User: A tryptophan sits among the polar and charged side chains of this site, on a bacterial CdiI immunity protein domain-containing protein. What suits a 76-residue minibinder here?

Target: MTRDETVIGECLRTAVEGPFFPDGELHTLLGLFREELAAVLEAWPTFHDVETQRDAVNGTLNNLLNHPHAEWASWPRYISAAPEEVAAVYERWWSANARAD

Starting binder: SKKLSIEEMLEIIDKIVEAAKYLRHYTDEDLKRNVERNLKHLIKVNGYEPNSEEAEERFEILYPIFFKKLKEAIAQ

In silico complex, binder last:
Amino acid sequence: MTRDETVIGECLRTAVEGPFFPDGELHTLLGLFREELAAVLEAWPTFHDVETQRDAVNGTLNNLLNHPHAEWASWPRYISAAPEEVAAVYERWWSANARAD
Amino acid sequence: SKKLSIEEMLEIIDKIVEAAKYLRHYTDEDLKRNVERNLKHLIKVNGYEPNSEEAEERFEILYPIFFKKLKEAIAQ
Repeated sequence: MTRDETVIGECLRTAVEGPFFPDGELHTLLGLFREELAAVLEAWPTFHDVETQRDAVNGTLNNLLNHPHAEWASWPRYISAAPEEVAAVYERWWSANARAD
Repeated sequence: SKKLSIEEMLEIIDKIVEAAKYLRHYTDEDLKRNVERNLKHLIKVNGYEPNSEEAEERFEILYPIFFKKLKEAIAQ
């Protein structure tokens, strides 16, 4: 896997297993159930349903970076990349994977 | 497991939209998928049987309202 794919995989695992998206908020914020997100993580960087994979990655990165969660202090325990590096990874991923309107 | 009215579901939709206003990088298709997933879940957890005529009626009424609200909230 590339470095960017490794960072995204850490973010997906963090969304599934970490404190950033409690059960009461995860589906509202990401539009996916935790088990759907876990399936995307297990197959990462591939998945049989590319639209669901895209929803999972976009929702995970967007909410980790931009949703006002109260878990910034927890970030280094779960994600080896600093928030600024994850933001750069997200912009590169978005540029390569933007869904056509 | 009380069935919520349209008005009560709109109040919840407004809270979801307020939570989403900081998000970036959602195309119209991304927003459509997000609204579809969130609205189907909202209807189900508020007492409507999935794929019933009643659930589909609520979806058709609320979907364009939710999409418009979310798009306006996220618009940069």

Reply: We can compare each round of changes with the template, the best design so far. All structures and binding outcomes here are computed, and none is measured.

User: The first round is I16T/R37L. Binder I16 rests on target T28, while R37 forms salt bridges with target E36 and D55 and hydrogen bonds with G31 and T52. What happens?

Reply: The variant is expected to be a much weaker binder, with no reliable placement on the target. Losing arginine's polar network may matter, but the two changes aren't separated.

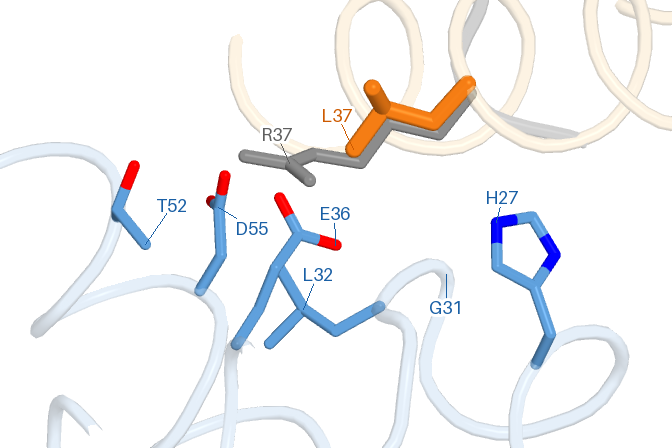
R37L overlaid on the template's pose near target G31, E36, T52 and D55, with the old side chain gray, the new orange and target residues blue. Each close-up shows one of several predicted models, with close polar atoms joined by dashes; the discussion ignores those that don't recur across predictions.

User: What about A19L? This first-helix alanine only grazes target H67.

Reply: It is predicted to boost binding greatly and becomes the template. Leucine lightly touches target T28, L29 and H67, perhaps filling spare room. Elsewhere, binder Y26 gains contact with target N58, and R33 with target E51.

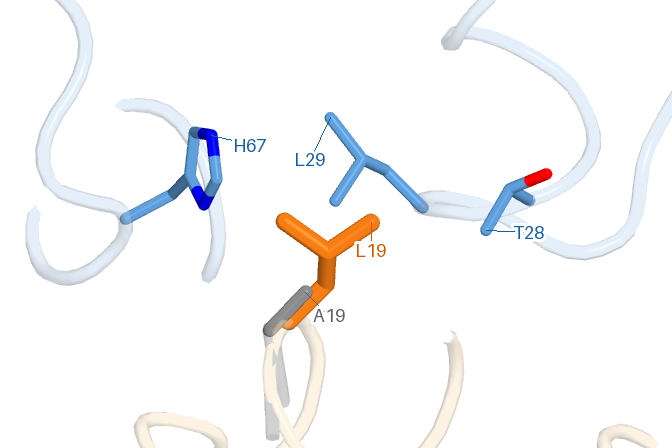
A19L beside target T28, L29 and H67.

User: And Y22T, in the binder's loop, where tyrosine lies against target N66 and P68?

Reply: This is expected to be a far weaker binder. Threonine hydrogen-bonds to the N66 backbone but loses P68, suggesting that a ring against proline is worth more than the new bond.

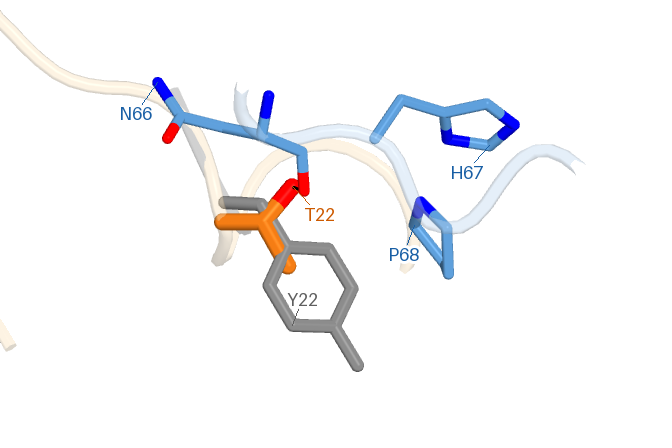
Y22T beside target N66, H67 and P68.

User: Binder R33, on the second helix, forms salt bridges with target E51 and D55. How does R33H fare?

Reply: It is predicted to diminish binding sharply, leaving no dependable pose. Histidine is shorter and mostly neutral, so it probably cannot bridge those acids.

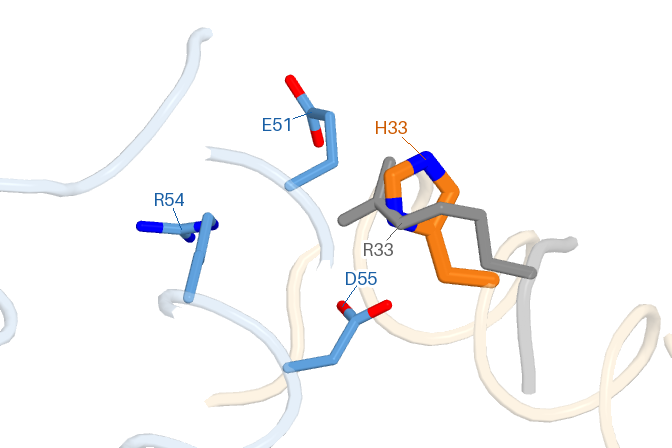
R33H near target E51, R54 and D55.

User: H25N replaces a loop histidine that nestles against target Y90, E91 and the tryptophan, W94, and hydrogen-bonds to E91. The result?

Reply: The change is predicted to diminish binding. Asparagine still touches W94 and hydrogen-bonds to Y90, but loses E91. A ring likely fills this aromatic patch better.

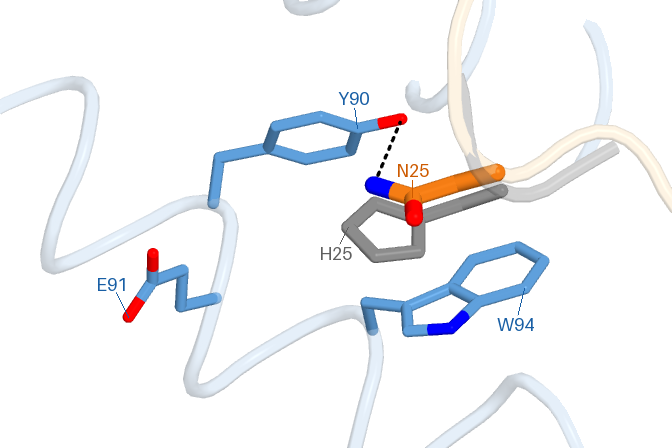
H25N beside target Y90, E91 and W94.

User: Binder D30, on the second helix, pairs with target R54 but lies near the like-charged D55. What does D30E do?

Reply: It is expected to make a much weaker binder, and no convincing complex emerges. The charge is the same, so the extra length may be the trouble.

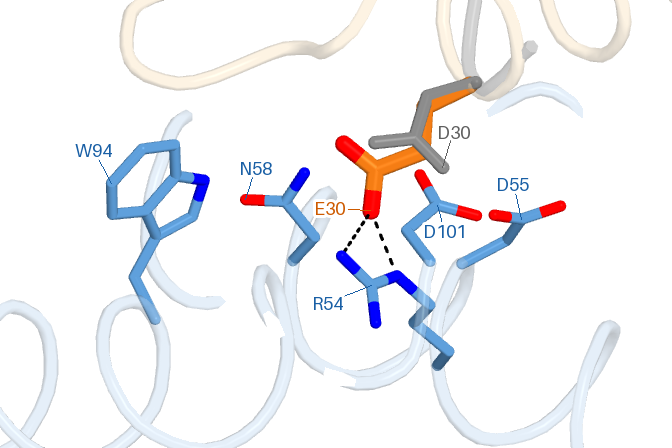
D30E near target R54, D55 and N58.

User: What of L23F/Y26F? Both loop residues touch target N62, and Y26 also meets target N58 and hydrogen-bonds to the G59 backbone.

Reply: Together they are predicted to diminish binding severely, with the pose left uncertain. Added bulk at 23 or the missing hydroxyl at 26 could be responsible.

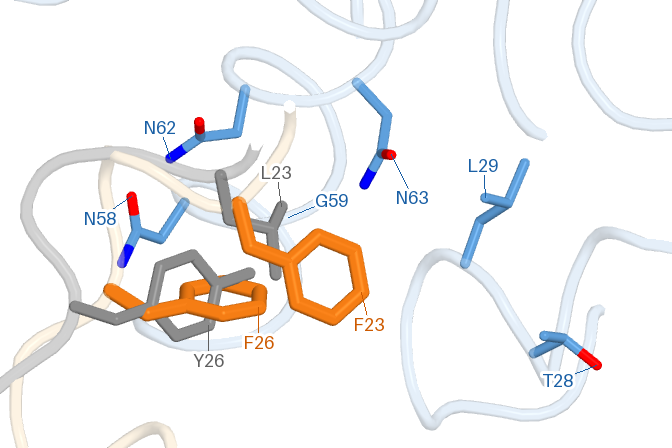
L23F/Y26F overlaid on the template's pose near target N58, G59 and N62.

User: D30V/R33W replaces the binder's partners for target R54, E51 and D55. How does that go?

Reply: This variant is expected to be a far weaker binder and cannot be placed reliably. Hydrophobic side chains plausibly suit this charged patch poorly, though neither change is isolated.

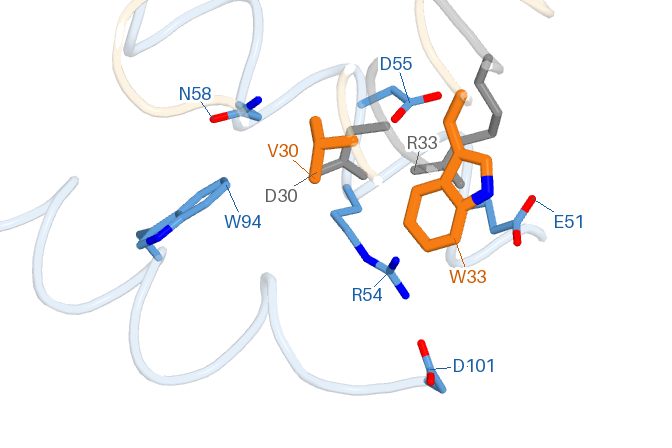
D30V/R33W near target E51, R54 and D55.

User: And N38R? This second-helix asparagine brushes target H27, T28 and G31.

Reply: Arginine here is predicted to diminish binding. It hydrogen-bonds to the backbone of target T28 and L29 and leans on G31, while binder Y26 loses target N62. These contacts don't clearly explain the decline.

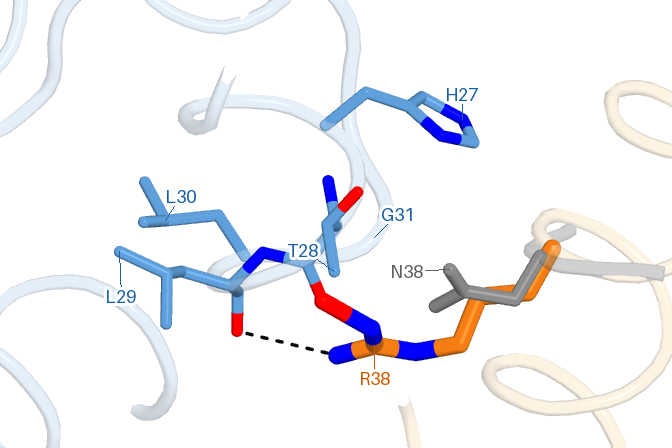
N38R beside target H27, T28, L29 and G31.

User: How about L19T/Y22L? Binder L19 skims target T28, L29 and H67, and Y22 covers target N66 and P68.

Reply: The pair is predicted to diminish binding greatly and yields no trustworthy pose. Losing the ring fits the Y22T result, although the smaller residue at 19 may contribute.

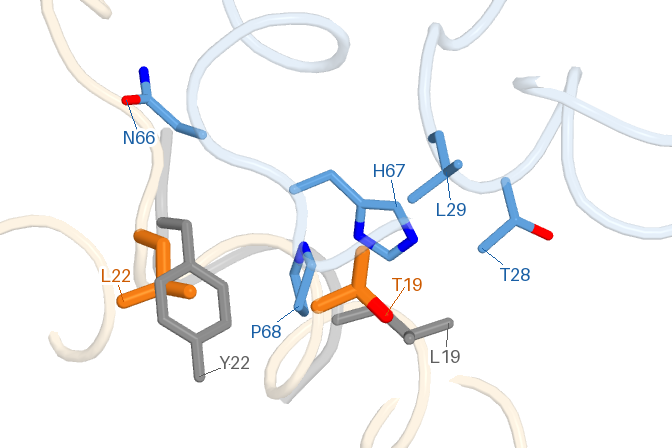
L19T/Y22L near target T28, L29, N66 and P68.

User: D30H/H41Y alters the aspartate by target R54 and D55, plus a second-helix histidine against target H27 and F33. What follows?

Reply: This is expected to be a stronger binder, and both changes join the template. Binder H30 hydrogen-bonds to target N58, Y41 keeps the same partners, and L19 settles against target E25, T28 and L29, though some loop contacts go. Relieved repulsion from D55 or a larger ring at 41 might help, but neither can take sole credit.

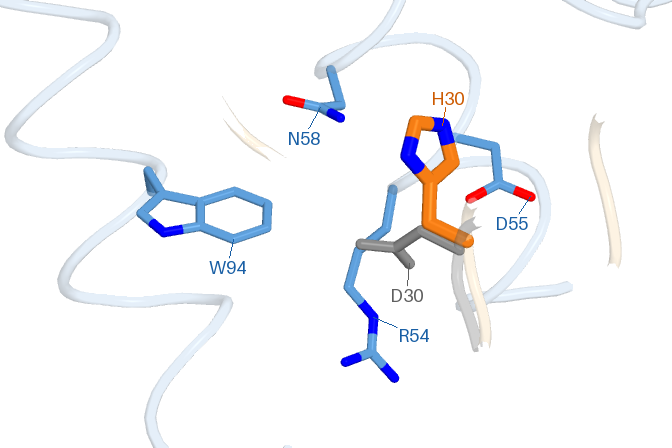
D30H near target R54, D55 and N58.

User: Does D14E matter? This first-helix aspartate has no lasting contact with the target.

Reply: Predicted binding is essentially unchanged, so the template keeps D14. Glutamate finds no steady partner either, which probably explains it.

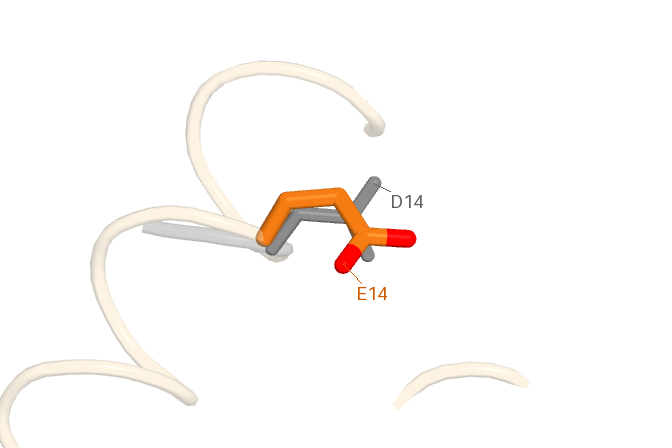
D14E, with no target residue close enough to draw.

User: Binder Y22 now makes a backbone hydrogen bond with target N62, besides touching N66 and P68. What about Y22Q?

Reply: The result is expected to be a much weaker binder, lacking a credible pose. Glutamine can hydrogen-bond, but presumably cannot replace the broad aromatic face.

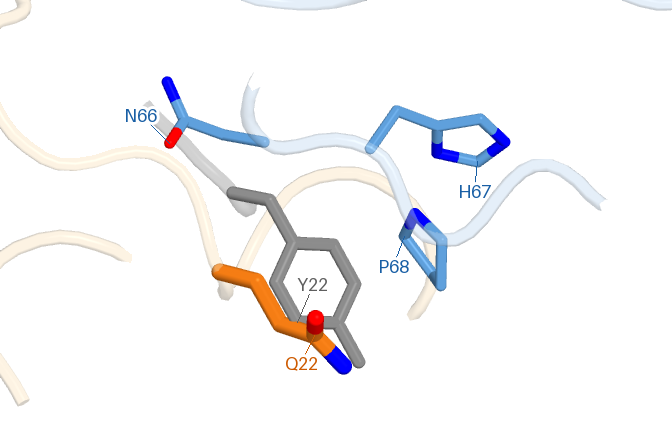
Y22Q overlaid on the template's pose near target N66, H67 and P68.

User: And I16A, where the binder's isoleucine rests on target T28?

Reply: That is predicted to diminish binding steeply. Alanine hardly reaches T28, and binder R24 loses contact with target Y90. Isoleucine's bulk may help seat the first helix.

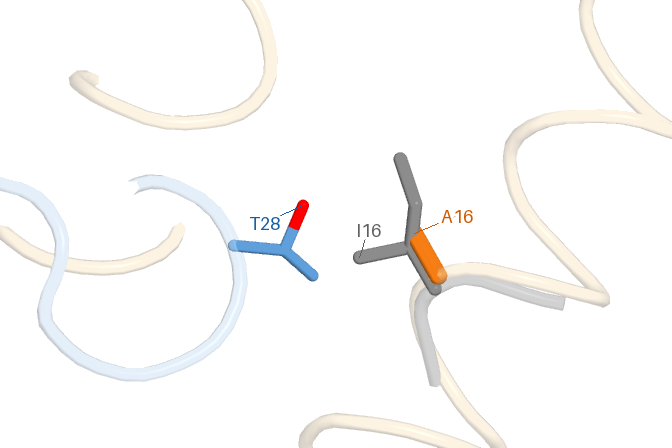
I16A beside target T28.

User: Binder N34, on the second helix, lightly touches target T28 and L29. What does N34L bring?

Reply: It is predicted to boost binding and enters the template. Leucine grazes target T28 through G31, and binder L19 gains a backbone hydrogen bond with target H67. A nonpolar side chain may suit this leucine-bearing stretch better, though its contacts stay light.

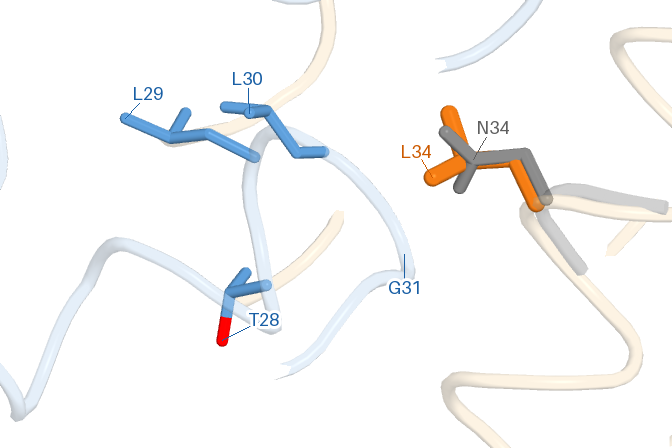
N34L beside target T28, L29, L30 and G31.

User: L34H/N38H replaces that leucine and binder N38, which now sits against target T28 and hydrogen-bonds to its backbone. How does it compare?

Reply: It is expected to be a far weaker binder, with no well-defined placement. Two polar rings may crowd this stretch, but their separate effects are unknown.

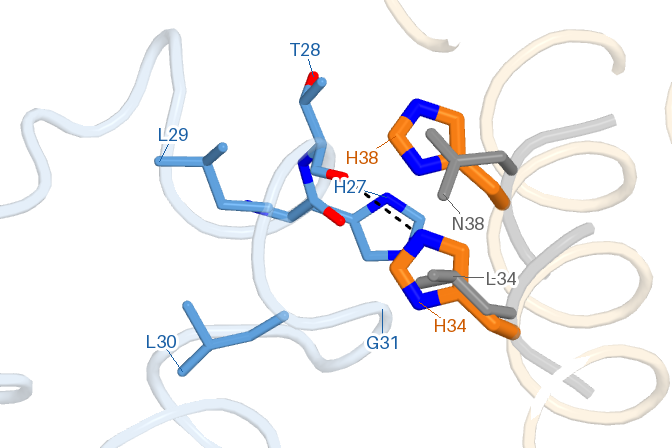
L34H/N38H near target H27, T28, L29 and G31.

User: Which design comes out best?

Reply: The one carrying A19L/D30H/N34L/H41Y, which is expected to be a much stronger binder than the start.

Its sequence: SKKLSIEEMLEIIDKIVELAKYLRHYTDEHLKRLVERNLKYLIKVNGYEPNSEEAEERFEILYPIFFKKLKEAIAQ

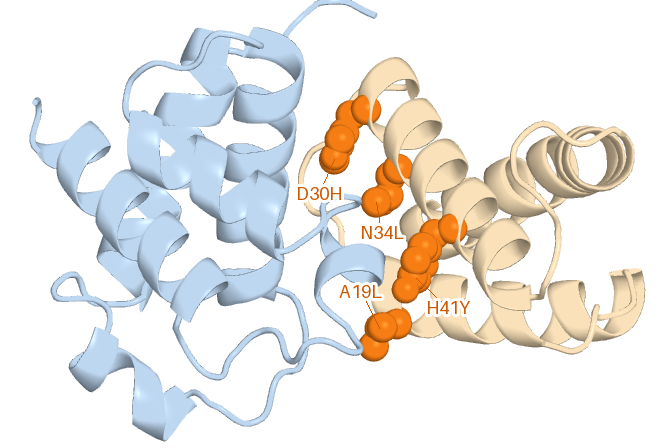
The whole final complex, with the target pale blue, the binder pale orange and side chains that differ from the start as orange spheres.

User: So what does this target want from a binder?

Reply: The predictions favor sizeable aliphatic side chains at binder positions 16, 19 and 34, around target T28 and L29. In the loop, they favor rings: Y22 against target P68, and H25 against target Y90, E91 and W94. Binder arginines meet the target's acids, with R24 at E91, R33 at E51 and D55, and R37 at D55, though only R33 is changed alone. Binder H30 and Y41 are favored as a pair, and asparagine is preferred at 38, by the target's T28 backbone.

The predictions disfavor shrinking binder I16, removing the rings at 22 or 25, replacing R33, and placing glutamate at 30 or arginine at 38. They also argue against paired phenylalanines at 23 and 26, and paired histidines at 34 and 38.